Student: The target is protein CbbY from Bacteroidales: MVSRSKPDPEGYLLGAKEIGLSADDCVVVEDSLQGLRAGKAAGAKVIGIATTLSRKEIEADADIVFDSISDVTTEILRNI

The starting design is a 69-residue minibinder: MKKKYLKRTFEVDEEGRLHFISSEEIEKSDIDKDKSPRLIFIDDGIPFIGRLYIDDEEKKLYIYGFYYE

Computed backbone of the complex, before any changes:
């Protein structure tokens, strides 16, 4: 059961555990500051999508930023 | 909070980009724990947490996971 909301990492930690992963082996794709921060706090790699917010607004809370989720490639997902 | 387990399928184009094809309901036991894919959380209005599997031969990417209803 998740009892804490973003930016608290609990949801990501429990979600990863539910499917047998450590969050630090995981990649989080988010377009919100609360979600980006939750992913970072969980120890995951964080891909930011600059749709609602600009690249400048989210880059400090992401490991890499794209303008659209369609720009995320399998090579990026394998290597991040 | 009730979980819904899904398999999401994406086609991988020549540039490696993902194009969503389908989503189908699965059982939790269908999530293959022996693959070593990364977890992807996509918050596109409904957060989804899943194990990533890339099939280079078929040019497909699958995410086997769940979201909270």
């Amino acid at each position: 059961m998740v009892s804490r909301s973003k930016p608290d990492p609990e949801g990501y930690l429990l979600g990863a555990k539910e499917i047998g992963l450590s969050a630090d082996d995981c990649v989080v794709v988010e377009d919100s500051l609360q979600g980006l921060r939750a992913g970072k706090a969980a120890g995951a790699k964080v891909i930011g999508i600059a749709t609602t917010l600009s690249r400048k607004e989210i880059e400090a809370d992401a490991d890499i930023v794209f303008d659209s989720i369609s720009d995320v490639t399998t090579e990026i997902l394998r290597n991040i | 909070m009730k979980k819904k387990y899904l398999k999401r399928t994406f086609e991988v184009d020549e540039e490696g980009r993902l194009h969503f094809i389908s989503s189908e309901e699965i059982e939790k036991s269908d999530i293959d724990k022996d693959k070593s894919p990364r977890l992807i959380f996509i918050d596109d209005g409904i957060p989804f947490i899943g194990r990533l599997y890339i099939d280079d031969e078929e040019k497909k990417l699958y995410i086997y996971g769940f979201y909270y209803e």

Where do they meet?

Tutor: All structures and outcomes here are computed predictions, not assay results. The binder's third strand pairs with a target strand, Leu39, Phe41 and Asp43 making backbone hydrogen bonds to target Val27 and Val29. On one side, the binder covers the target helix bearing Tyr12, Gly15, Glu18 and Ile19. On the other, it meets target Thr74, Leu77 and Arg78.

Student: The first trial puts serine in place of Ile42. What happens?

Tutor: Ile42, on the pairing strand, rests against target Ile69. The variant is predicted to bind about as tightly as the start, which remains the incumbent, our best design so far. Serine hydrogen-bonds to target Val29 and Glu30, but binder Phe41 loses a backbone bond, perhaps cancelling the gain.

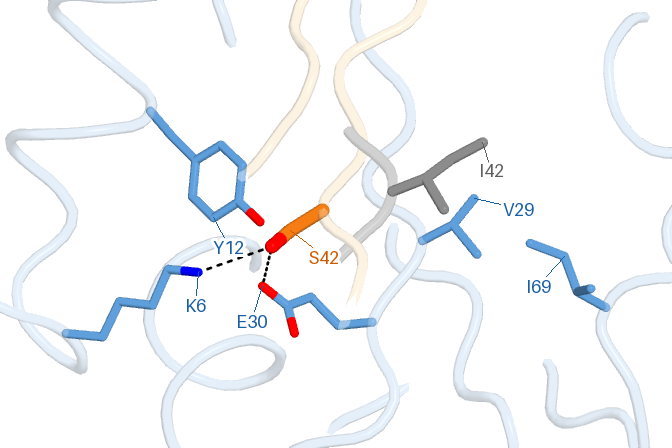
Serine (orange) in place of Ile42 (gray), with target residues including Val29, Glu30 and Ile69 in blue. These views use one predicted model apiece and draw its polar contacts as dashes; some don't hold up in repeat predictions, and the text doesn't count them.

Student: What about asparagine in place of Arg17, with methionine in place of Leu52?

Tutor: Arg17, on the second strand, forms a salt bridge with target Asp71, and Leu52, on the fourth, touches target Leu77. Predicted binding holds level. Asparagine bonds to the target backbone at Ser70 and Asp71 while methionine keeps the Leu77 contact, apparently an even exchange.

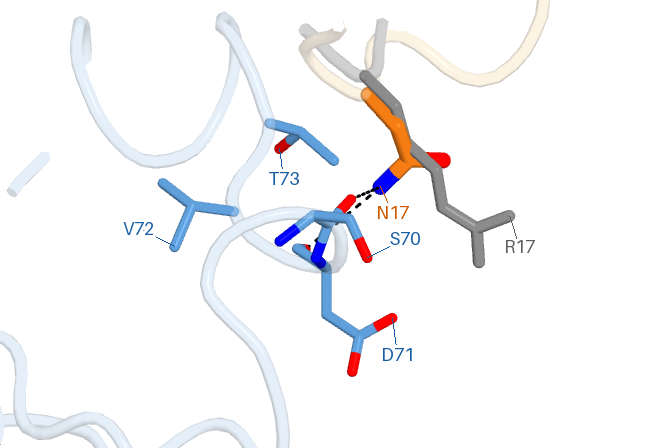
Asparagine in place of Arg17, near target Ser70 and Asp71.

Student: And phenylalanine in place of Leu39?

Tutor: Leu39 lies among target Ala16, Ile19, Leu21 and Cys26. Modelled affinity is much the same. The ring keeps all those neighbours except Ala16, so extra bulk seems to add little.

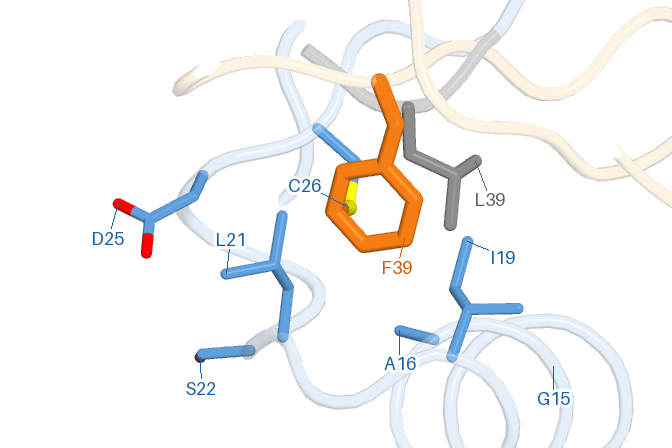
Phenylalanine in place of Leu39, beside target Ile19, Leu21 and Cys26.

Student: Glutamate in place of Asp30, plus lysine in place of Arg51?

Tutor: Binder Asp30 sits in a loop without lasting target contact. Arg51, on the fourth strand, touches target Ile19 and Leu21 and bonds to the Ile19 backbone. The pair leaves predicted binding about where it was. Lysine reproduces arginine's contacts and glutamate stays unengaged, which probably explains the tie.

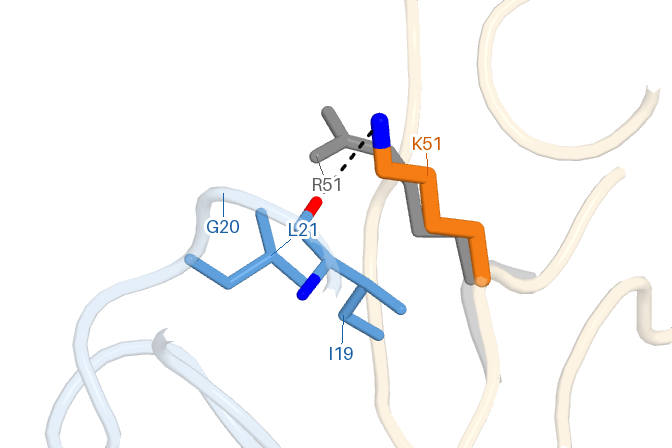
Lysine in place of Arg51, with target Ile19, Gly20 and Leu21.

Student: How does arginine in place of Lys3 fare?

Tutor: Lys3, on the first strand, lies against target Glu18 and pairs with its charge. Expected affinity is similar. Arginine retains the salt bridge, suggesting that either positive side chain serves.

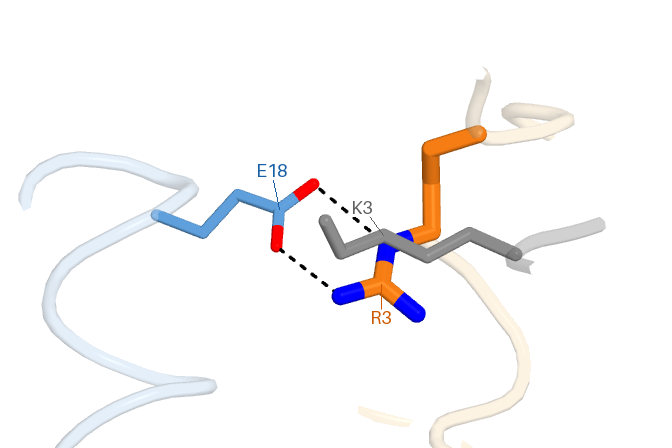
Arginine in place of Lys3, with target Glu18.

Student: What about phenylalanine in place of Ile49?

Tutor: Ile49, on the fourth strand, covers target Gly15. This design is predicted to bind more tightly and becomes the incumbent. Phenylalanine covers Gly15 and also reaches target Tyr12. Glycine has no side chain, leaving a shallow space on the helix that a broad ring plausibly fills better.

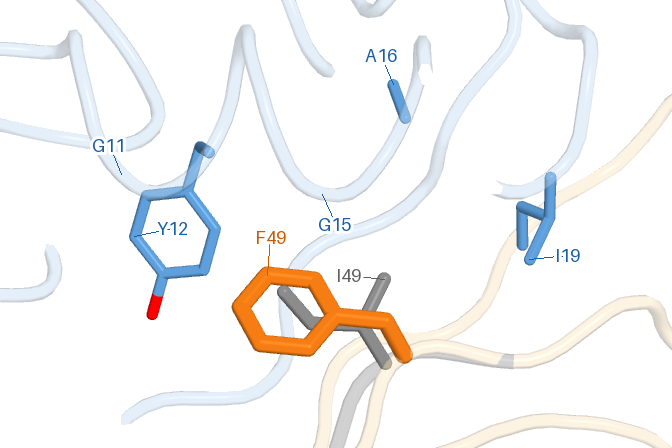
Phenylalanine in place of Ile49, near target Tyr12 and Gly15.

Student: And serine in place of Ile42 on this new background?

Tutor: Here Ile42 only grazes target Val29 and Ile69. Again, predicted binding hardly moves. Serine bonds to target Val29 and Glu30, while binder Ile40 gains packing and Leu39 loses some, possibly balancing out.

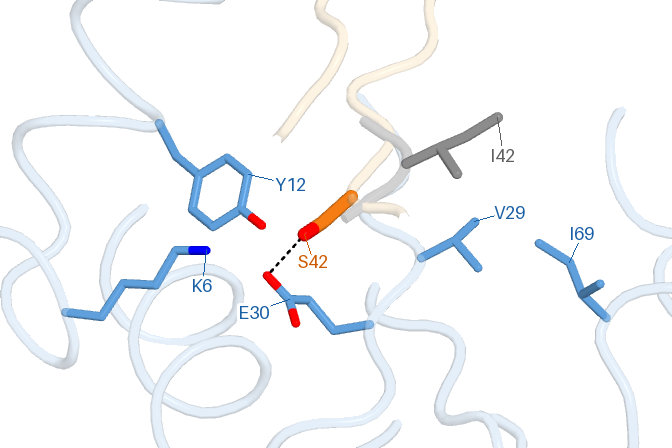
Serine in place of Ile42, with target Val29, Glu30 and Ile69.

Student: Methionine in place of Leu18, together with isoleucine in place of Phe41?

Tutor: Leu18, on the second strand, brushes target Val72, Thr74 and Leu77, while Phe41 contacts target Tyr12, Ala16, Cys26 and Val28. The combination is predicted to bind more tightly, and both changes carry forward. Methionine settles against Val72 and Leu77. Isoleucine keeps Tyr12, Val28 and the strand pairing, and binder Asp43 gains a hydrogen bond to Tyr12. The smaller residue may let that region fit better, but this trial cannot apportion the credit.

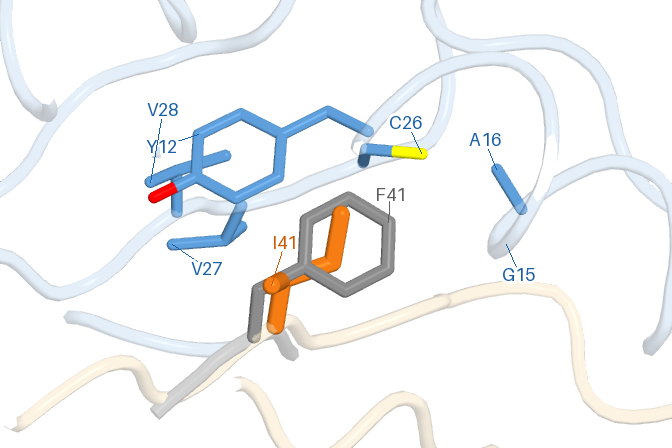
Isoleucine in place of Phe41, among target Tyr12, Cys26 and Val28.

Student: What does glutamine in place of Glu15 do?

Tutor: This binder loop residue skims target Thr73. Computed affinity stays about the same. Glutamine is just as peripheral, so the negative charge seems dispensable.

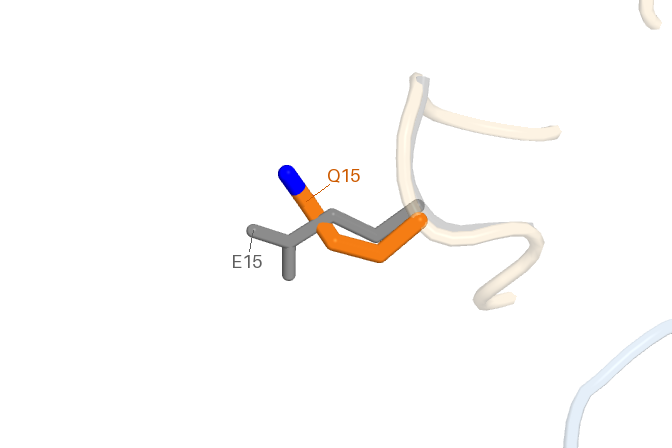
Glutamine in place of Glu15, with no target residue close enough to draw.

Student: And lysine in place of Glu15?

Tutor: That reverses the charge near target Thr73, and predicted binding is again level. Lysine also makes only glancing contact, probably too little for charge to matter. Glu15 stays.

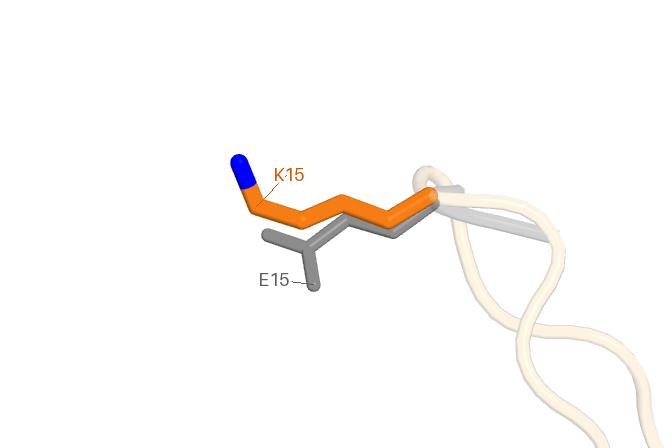
Lysine in place of Glu15, with no target residue within drawing range.

Student: How about isoleucine in place of Pro37?

Tutor: Pro37, early in the pairing strand, scarcely reaches target Leu21 and Asp25. Tighter binding is predicted, making this the incumbent. Isoleucine leans against target Arg78. That contact may help, as may replacing proline, which lacks a backbone hydrogen-bond donor and suits strands poorly.

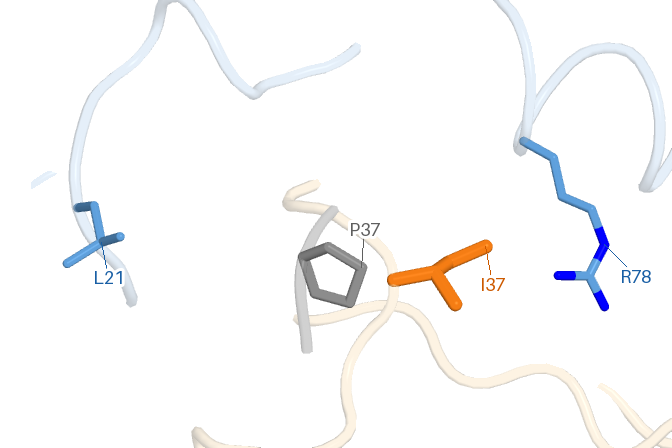
Isoleucine in place of Pro37, with target Leu21 and Arg78.

Student: Leucine in place of Glu15, with phenylalanine in place of Pro47?

Tutor: Both are loop positions, Glu15 grazing target Thr73 and Pro47 grazing target Tyr12. The design is predicted to bind far more weakly and is dropped. Neither newcomer makes firm contact, and binder Asp43 loses its hold on Tyr12. Proline may shape the neighbouring loop, and position 15 tolerates other changes, but neither change is tested alone.

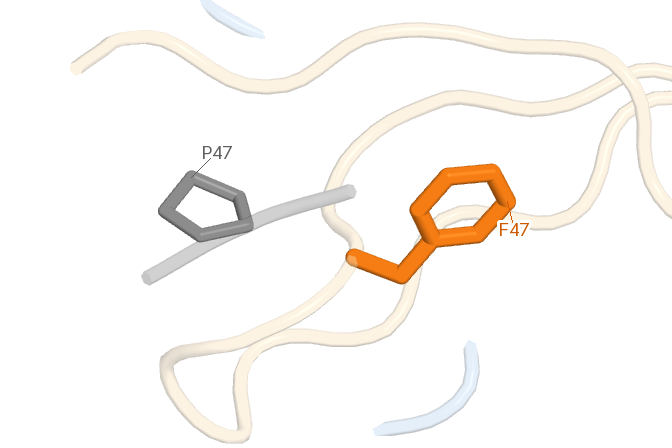
Phenylalanine in place of Pro47, with the old binder overlaid on the new pose and no target residue near enough to draw.

Student: What about leucine in place of Phe49?

Tutor: Phe49 spans target Tyr12 and Gly15. With leucine, the binder is predicted to bind more weakly, so the ring stays. Like the original isoleucine, leucine touches only Gly15, supporting the idea that reaching Tyr12 matters.

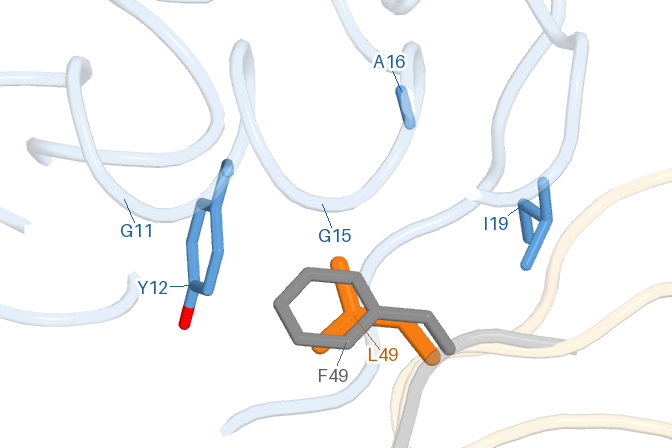
Leucine in place of Phe49, near target Tyr12 and Gly15.

Student: And glutamine in place of Met18?

Tutor: Met18 rests on target Leu77. Predicted affinity is comparable, and methionine remains. Glutamine bonds to the backbone of target Ile69, perhaps offsetting the lost packing. Methionine itself therefore seems inessential.

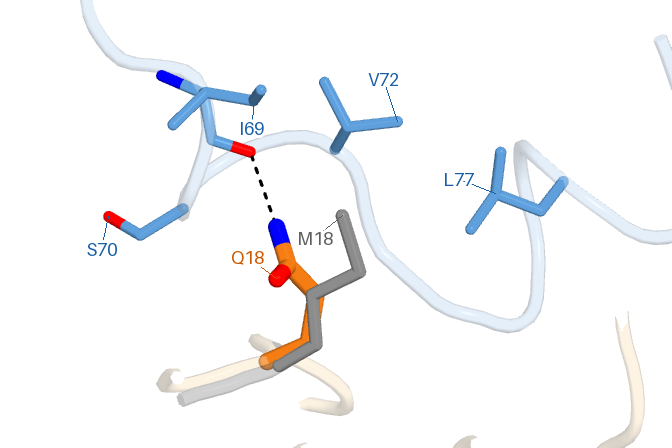
Glutamine in place of Met18, with target Ile69, Val72 and Leu77.

Student: What happens with tyrosine in place of Asp43?

Tutor: Asp43 forms a salt bridge with target Lys6 and hydrogen-bonds to target Tyr12 and the Val29 backbone, though it lies near the target's negative Glu30. The prediction is weaker binding, so aspartate stays. Tyrosine finds no stable contact. Losing that polar network probably costs more than relieving any repulsion gains.

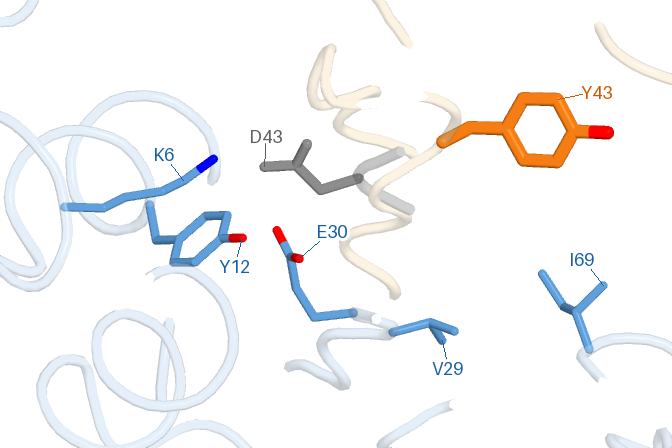
Tyrosine in place of Asp43, with target Lys6, Tyr12, Val29 and Glu30.

Student: And leucine in place of Ile41?

Tutor: Ile41 sits against target Tyr12, Cys26 and Val28. This variant is predicted to bind far more weakly and is set aside. Leucine keeps the strand pairing but loses Cys26, and binder Asp43 parts from Tyr12. Isoleucine branches nearer the backbone, which may suit both strand and pocket, though the contacts hardly explain so large a drop.

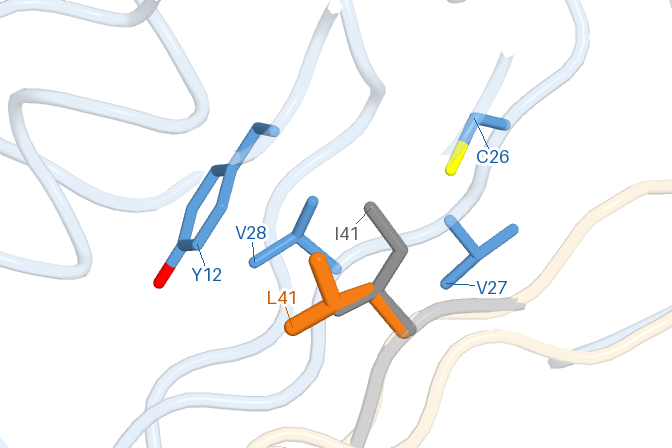
Leucine in place of Ile41, among target Tyr12, Cys26 and Val28.

Student: Leucine in place of Arg38, with aspartate in place of Ile41?

Tutor: Arg38, on the pairing strand, touches target Val27 and Ile80 and bonds to the target backbone at Leu77 and Ile80. Ile41 occupies the pocket just described. Binding is expected to weaken, so the incumbent stands. Leucine touches Val27 and Leu77 without those bonds. Asp41 takes over Asp43's contacts, including target Lys6, suggesting that the strand slips by two residues. Either change could be responsible.

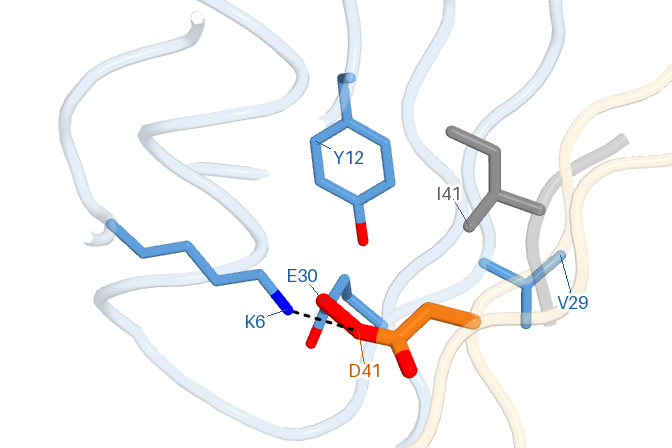
Aspartate in place of Ile41, with the old binder overlaid on the new pose beside target Lys6, Tyr12, Val29 and Glu30.

Student: How about phenylalanine in place of Tyr64?

Tutor: Tyr64, on the fifth strand, lightly brushes target Ile19. Predicted binding is essentially unchanged. Phenylalanine makes the same faint contact, so the hydroxyl appears unimportant.

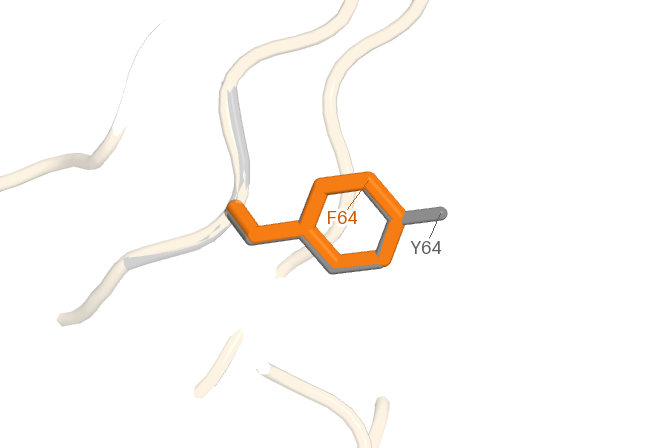
Phenylalanine in place of Tyr64, with no target residue close enough to show.

Student: Which design comes out best?

Tutor: The incumbent carrying Met18, Ile37, Ile41 and Phe49, which has a confidently modelled interface and is predicted to bind far more tightly than the start: MKKKYLKRTFEVDEEGRMHFISSEEIEKSDIDKDKSIRLIIIDDGIPFFGRLYIDDEEKKLYIYGFYYE

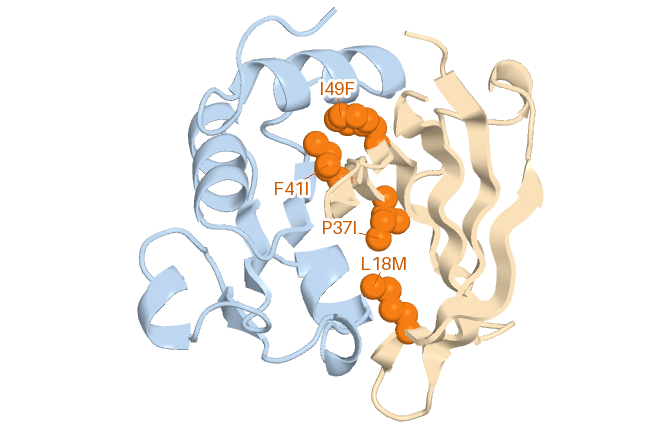
The final complex, with the target pale blue, the binder pale orange and the changed side chains as orange spheres.

Student: What does this target want from a binder?

Tutor: The predictions favor a strand paired along target Asp25, Val27 and Val29, with isoleucine at binder positions 37 and 41, a hydrophobic residue at 39, and aspartate at 43 facing target Lys6. Target Tyr12 looks central, gathering Ile41, Asp43 and an aromatic ring at 49 that also covers target Gly15.

At the edges, binder positions 3 and 51 accept lysine or arginine, 18 accepts methionine or glutamine, and charge at 15 matters little. The predictions argue against leucine at 41 or 49, proline at 37 and tyrosine at 43. Replacing Pro47 or Arg38, or putting a charge at 41, also looks risky, although that evidence comes only from paired changes.